# Designing a minibinder against adenylate kinase

Target, adenylate kinase: MNIILLGPPGAGKGTQARKLVDDRDMVQLSTGDMLRAARSSGTAMGKKVAAVMDAGNLVTDDIVIGLIREQLSDTSHAGGFIFDGFPRTLAQADALAELVAEMGQKIDHVVEMAVDDDALVARITARSTCGECGEVYNDNTKPWPADGKCSNCGSTDQTRRADDNEDSLKTRLMAYYKQTSPLVGYYYAKGQLSSVNGLGSMDEVAGEIAGVLD

Starting binder: QLSIDEEWERIKRARRRFRNRYGLNGNPSSHKDPSDFDLEEKLEFLAELMGVDESEVEEYYEVFV

The two are predicted to dock like this:
Amino acid sequence: MNIILLGPPGAGKGTQARKLVDDRDMVQLSTGDMLRAARSSGTAMGKKVAAVMDAGNLVTDDIVIGLIREQLSDTSHAGGFIFDGFPRTLAQADALAELVAEMGQKIDHVVEMAVDDDALVARITARSTCGECGEVYNDNTKPWPADGKCSNCGSTDQTRRADDNEDSLKTRLMAYYKQTSPLVGYYYAKGQLSSVNGLGSMDEVAGEIAGVLD
Amino acid sequence: QLSIDEEWERIKRARRRFRNRYGLNGNPSSHKDPSDFDLEEKLEFLAELMGVDESEVEEYYEVFV
């Protein structure tokens, strides 16, 4: 089974992808991970990838498609693939569709984690963590304790990510939406898209995704 | 050149129109039939979301047919 998982930064896409890997024996394909693995593989493609990257050049779509072809040809991946970070353009989406069809396969599902934009910004900007133990807090739903100490470990180190501020987050979300919105339309028009509520609890979102895949 | 807040509001409106048109509200049962897409509306949404002219979208249009 081949799926594409779409979701904005902060929606929990990575958590959901890991759950699918664990529950369904799937392999998550990220462009970064594929390039890194190919570089160290010693194959003809791996040597080509290393040469391009060592020269400081950008990796072309033909190279990424070639790496995906190698993964699709490996019968040890019986659970199938989760595509993450590719495709990112309509041209790449067409190339992937052509490749999987050539292999006698298809993209079975494209699952979009749909979020209310203002609700996502509010959730992320209200987030803090304990710098000692990593316990996650939220100004509105699980506030930092009034006595100034983490409820898990007693530390006073309440930390916020520097890029969790509203303007930085909006900038990242706008870049994501400009890149991915045409893909949503593309896969919807092909009848491959399902949209789930990305702002539910981890278990609720996982249940909705499982409902799409089954 | 738009400020961050102005661009954010523009993208939210474009996404809301797109999602309402297709029934993409997080409930798969609300998805609408792709054949209901008006060609001019598709080009307008894509150009607005991508921040480019409609003439630049034509190379991507074939995938909505």

The site is mostly helical. It includes an acidic patch at D117 and D118, a stretch from E166 to A189 that mixes charged and hydrophobic side chains, L90 nearby, and a strand from L193 to N197. Residues numbered up to 65 belong to the three-helix binder, and all higher numbers belong to the target.

All structures and all judgments about binding here are computed, not measured. Each design is made from, and compared with, the best one so far, called the template.

## Design 1

Binder I4 touches target D167 and K170, K12 forms a salt bridge with D118, D33 grazes Y188, and V63 contacts L90 and Y186. Do I4E, K12E, D33P and V63L improve predicted binding?

No, predicted binding is worse, and the variant cannot be reliably placed on the target. Both new glutamates would face acidic residues, so repulsion is plausible, though no single substitution can be blamed.

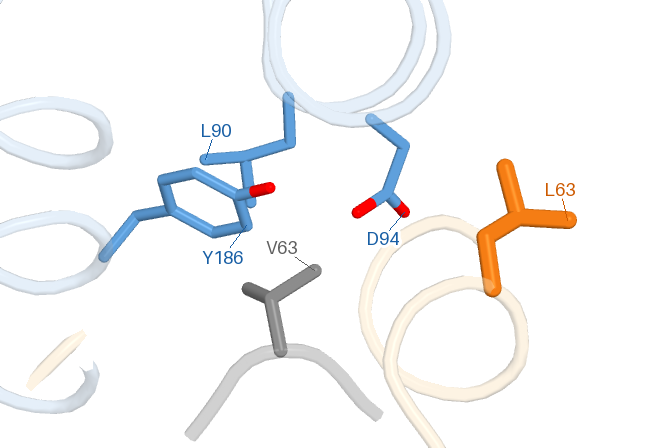
V63L is overlaid on the earlier pose near target L90, D94 and Y186, with the old side chain gray, the new one orange and target residues blue. These views use one predicted model apiece and draw its polar contacts as dashes; some don't hold up in repeat predictions, and the text doesn't count them.

## Design 2

R19 pairs with target E112, L24 rests against Y188, L193 and S195, the K32 backbone hydrogen-bonds to Y188, and L49 touches S181. Is a variant with R19S, L24E, K32Y and L49P expected to outperform the template?

No, it is predicted to underperform, and its position is uncertain. A charge in L24's hydrophobic niche and a proline in the second helix are both likely liabilities.

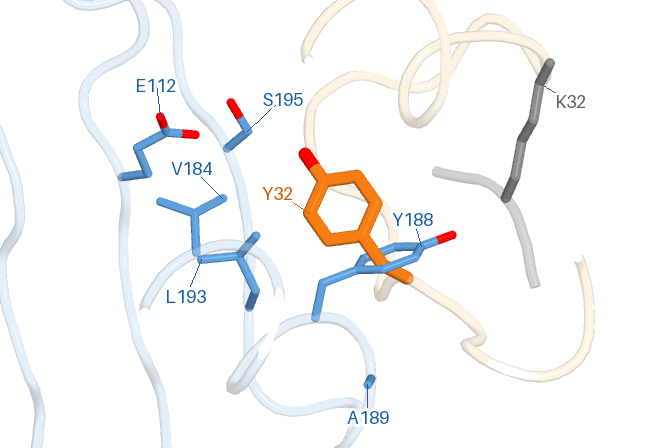
K32Y is overlaid on the earlier pose near target Y188, A189 and L193.

## Design 3

E7 and K12 form salt bridges with target K178 and D118, and Y60 touches L90. W8 nestles among V121, K170, L173, M174 and Y177 and hydrogen-bonds to D118. Do E7R, W8E, K12R and Y60P make a better or a worse binder in the model?

A worse one is predicted, with no dependable bound structure. Glutamate probably cannot fill the tryptophan's hydrophobic pocket, although the charge reversal at 7 and the helical proline could also hurt.

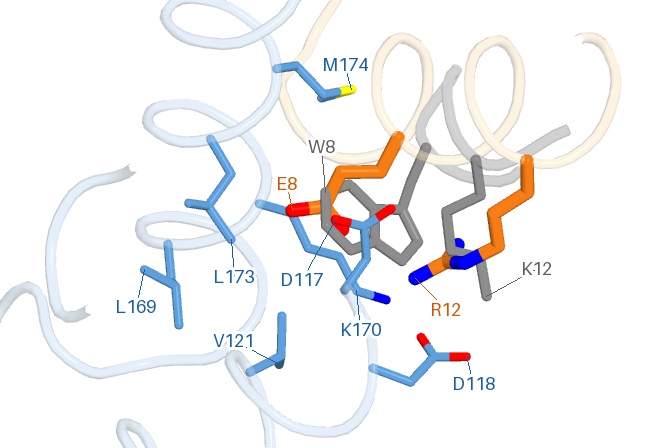
W8E and K12R are overlaid on the earlier pose near target D118, V121, L173 and M174.

## Design 4

F18, L49 and F64 lie against target V184, S181 and G185, respectively. In which direction do F18W, L49K and F64N push predicted binding?

Downward, and the model settles on no trustworthy arrangement. Two hydrophobic contacts turn polar and another grows bulkier, any of which might disturb the fit.

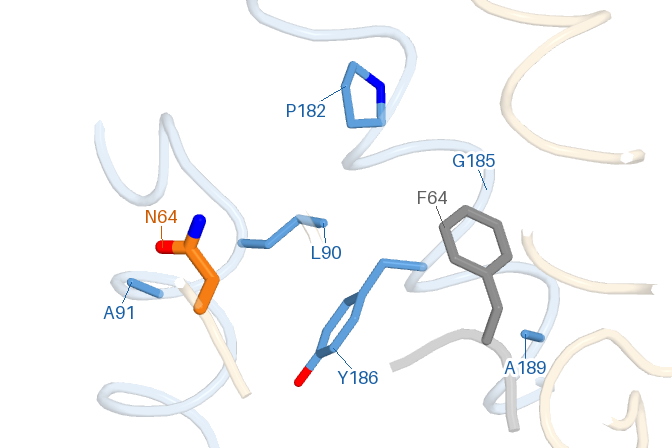
F64N is overlaid on the earlier pose near target L90, G185 and Y186.

## Design 5

I4 sits against target D167 and K170. True or false: I4Q changes predicted binding very little.

True. Q4 hydrogen-bonds to T171 and the D167 backbone and touches M174, while W8 loses Y177 and F37 loses Y188. The gains and losses may cancel, and the template stays.

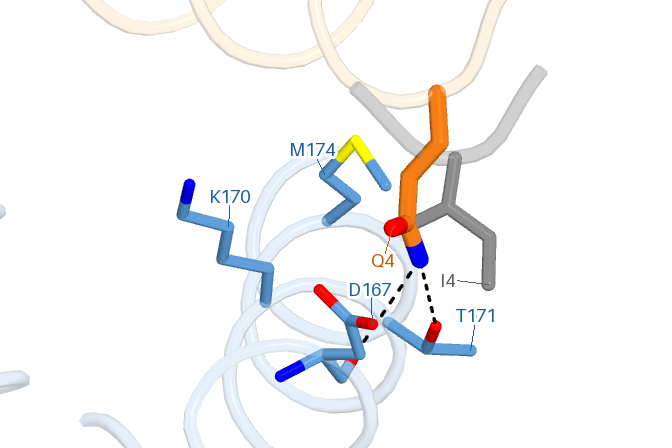
I4Q is shown with target D167, K170, T171 and M174.

## Design 6

H31, in the binder's long loop, touches target Y188, S194 and S195 and hydrogen-bonds to the S195 backbone. Would H31Q be a gain or a loss in the model?

A predicted gain, and this becomes the template. Q31 hydrogen-bonds to the backbone of both L193 and S195, and the G26 backbone now bonds to S195. Glutamine's amide can both donate and accept hydrogen bonds, which probably suits an exposed strand edge.

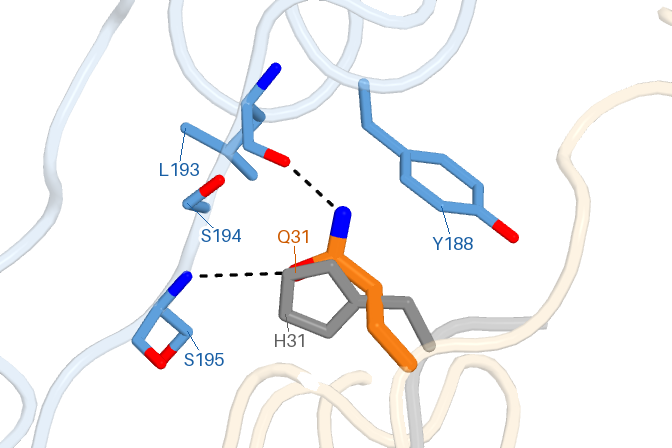
H31Q is shown with target Y188, L193, S194 and S195.

## Design 7

In the second helix, K42 touches target A189 and M50 touches P182; in the third, V63 touches Y186. Do K42F, M50Q and V63L improve predicted binding?

Yes, predicted binding rises greatly, and all three are carried forward. F42 covers P182 and G185, Q50 hydrogen-bonds to the K178 backbone, and L63 reaches L90. The D33 backbone also gains a bond to Y188. An aromatic ring plausibly suits the surface left open by glycine, but the credit belongs to the group.

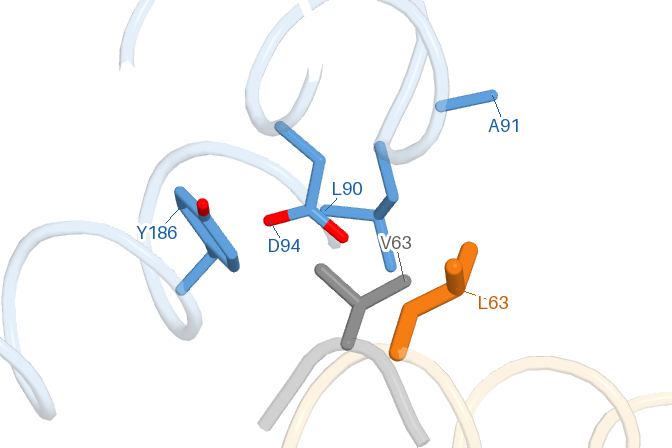
V63L is shown with target L90, A91, D94 and Y186.

## Design 8

P34 touches target G191, F37 lies across G185, Y188 and A189, and Y60 meets L90 and P182. Is a variant with P34S, F37M and Y60F expected to outperform the template?

No, it is predicted to underperform. M37 and F60 keep the same partners, S34 shifts to A189, and F42 loses P182. These modest shifts explain little; losing proline and an aromatic ring may loosen the loop.

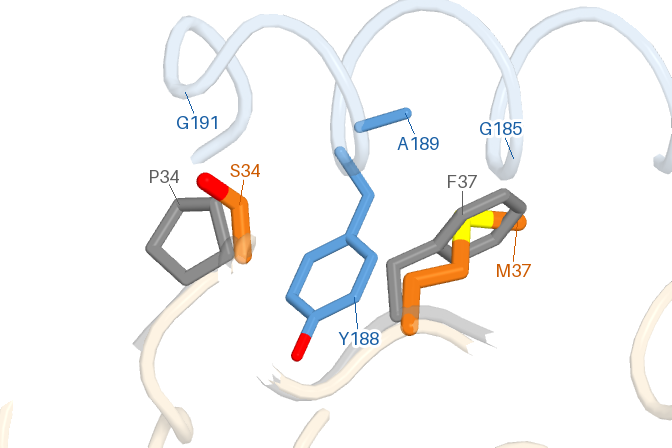
F37M and P34S are shown with target G185, Y188, A189 and G191.

## Design 9

Q31 bonds to the target's strand, L63 touches L90, and E41 and F45 make no lasting contact. Do Q31H, E41D, F45Y and L63V make a better or a worse binder in the model?

Neither; predicted binding stays comparable, and the template is kept. H31 loses the L193 bond, V63 touches L90 and Y186, and D41 stays clear. Y45 gains a hydrogen bond to S181, which may offset the return to histidine.

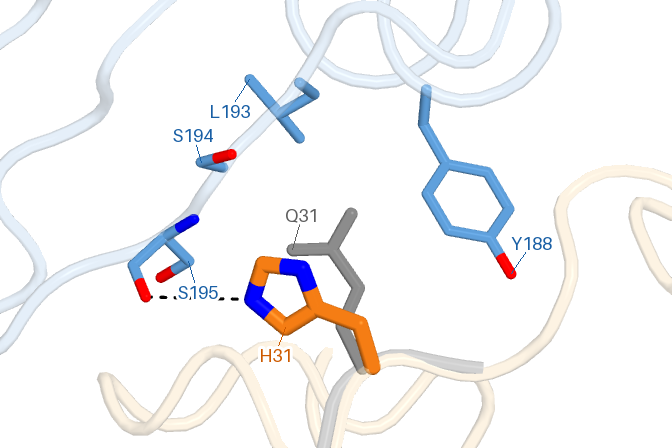
Q31H is shown with target Y188, L193, S194 and S195.

## Design 10

In the current template, I4 still touches target D167 and K170. In which direction does I4Q push predicted binding here?

Nowhere; it stays about level. Q4 again bonds to T171 and the D167 backbone, but W8 loses Y177 and D5 loses its salt bridge to K170. Added hydrogen bonds apparently need not bring a net benefit.

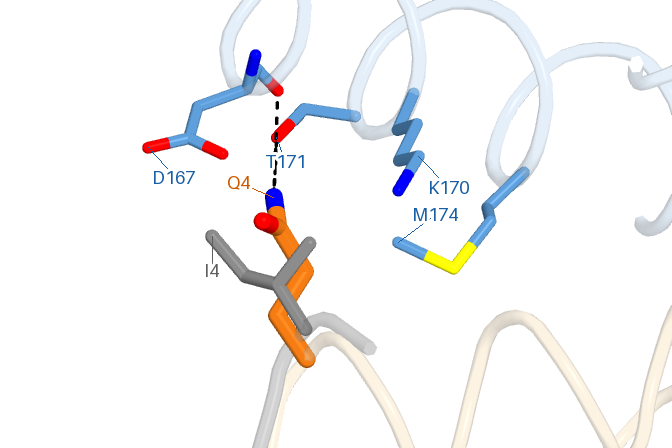
I4Q is shown with target D167, K170, T171 and M174.

## Design 11

I11 contacts target M174, Y177 and K178, N27 brushes S195, and P34 touches G191. True or false: I11A, N27Q and P34R change predicted binding very little.

False; predicted binding deteriorates. A11 retains only M174, Q27 remains marginal, and R34 moves to Y188 and A189. The E7–K178 salt bridge and the W8–Y177 contact also disappear. Alanine may leave a gap beside W8, and the loop again lacks its proline.

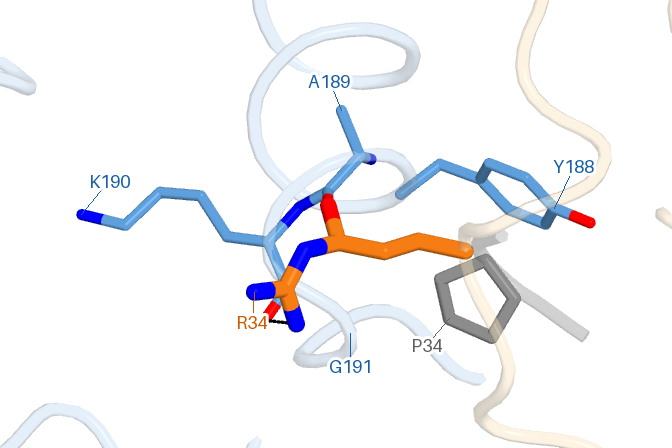
P34R is shown with target Y188, A189, K190 and G191.

## Design 12

D5 forms a salt bridge with target K170 but lies near the acidic D167. Would D5E be a gain or a loss in the model?

Neither; predicted binding holds about steady, so the template stays. E5 keeps the bridge and now sits near E166, seemingly trading one repulsion for another.

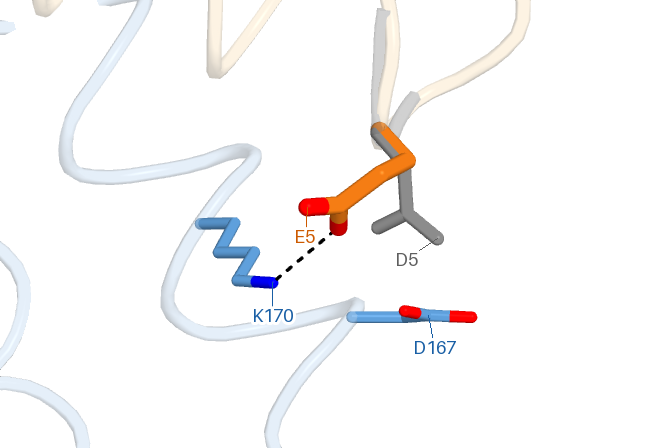
D5E is shown with target D167 and K170.

## Design 13

D5 pairs with target K170, D36 skims Y188, and F45 and V65 have no stable partner. Do D5E, D36A, F45W and V65Q improve predicted binding?

Yes, predicted binding goes up, and all four enter the template. W45 reaches S181, E5 keeps its bridge, A36 remains peripheral, and Q65 stays clear. Since D5E alone is neutral, the benefit probably involves the others, perhaps the larger ring at 45.

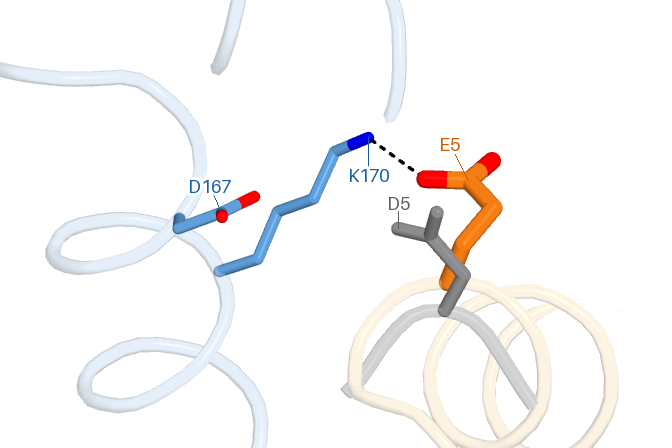
D5E is shown with target D167 and K170.

## Design 14

I4 touches target D167, and R19 now pairs with D117. L24 contacts Y188, L193 and S195, while F64 contacts L90, G185 and Y186. Is a variant with I4R, R19K, L24Q and F64S expected to outperform the template?

No, it is predicted to fall far short. R4 shifts to M174, K19 loses the salt bridge, Q24 only grazes S195, and S64 keeps just L90. The W8–D118 and G26–S195 hydrogen bonds vanish too. Weakening several anchors at once likely explains the size of the drop.

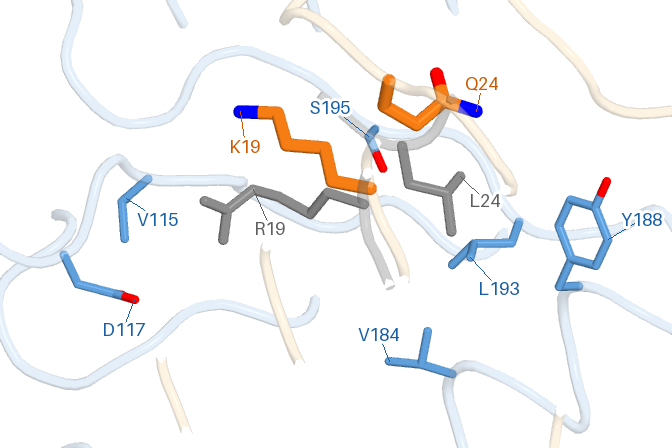
L24Q and R19K are shown with target D117, Y188, L193 and S195.

## Design 15

Y61, in the third helix, makes no persistent contact with the target. Does Y61R make a better or a worse binder in the model?

Neither; predicted binding is comparable, and the template stands. I11 regains Y177 and R19 loses D117, but R61 itself stays off the interface, which probably explains the tolerance.

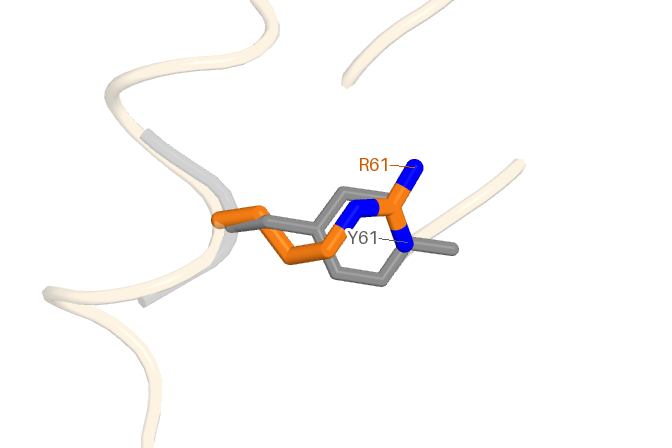
Y61R is shown, with no target residue close enough to draw.

## What the target wants

Design 13 is the best overall, with a confidently modelled interface and far better predicted binding than the start. It carries D5E, H31Q, D36A, K42F, F45W, M50Q, V63L and V65Q.

Final binder: QLSIEEEWERIKRARRRFRNRYGLNGNPSSQKDPSAFDLEEFLEWLAELQGVDESEVEEYYELFQ

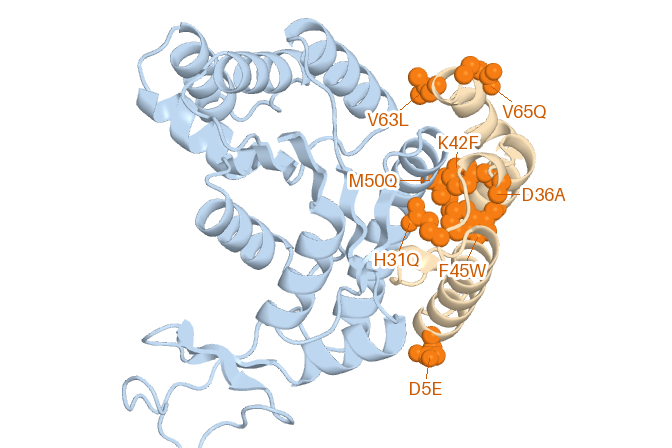
The final complex shows the target in pale blue, the binder in pale orange, and side chains that differ from the start as orange spheres.

In the first helix, the predictions favor a large aromatic at 8 and a bulky hydrophobe at 11, against the target's M174 region. Basic residues at 12, 15 and 19 complement D117 and D118, while acidic ones at 5 and 7 meet K170 and K178.

In the loop, they favor leucine at 24, proline at 34 and phenylalanine at 37 around target Y188 and G191. Glutamine at 31, bonding to the strand backbone, is the only gain traced to a single substitution. Farther along, F42, W45, L46, Y60, L63 and F64 cover the surface formed by target S181, P182, G185 and L90, and Q50 bonds to the K178 backbone.

Positions 4, 5 and 61 tolerate the single substitutions tried. The predictions argue against polar or smaller replacements for hydrophobic anchors, reversed charges at salt bridges, and prolines within helices, though these warnings all rest on substitutions made in groups.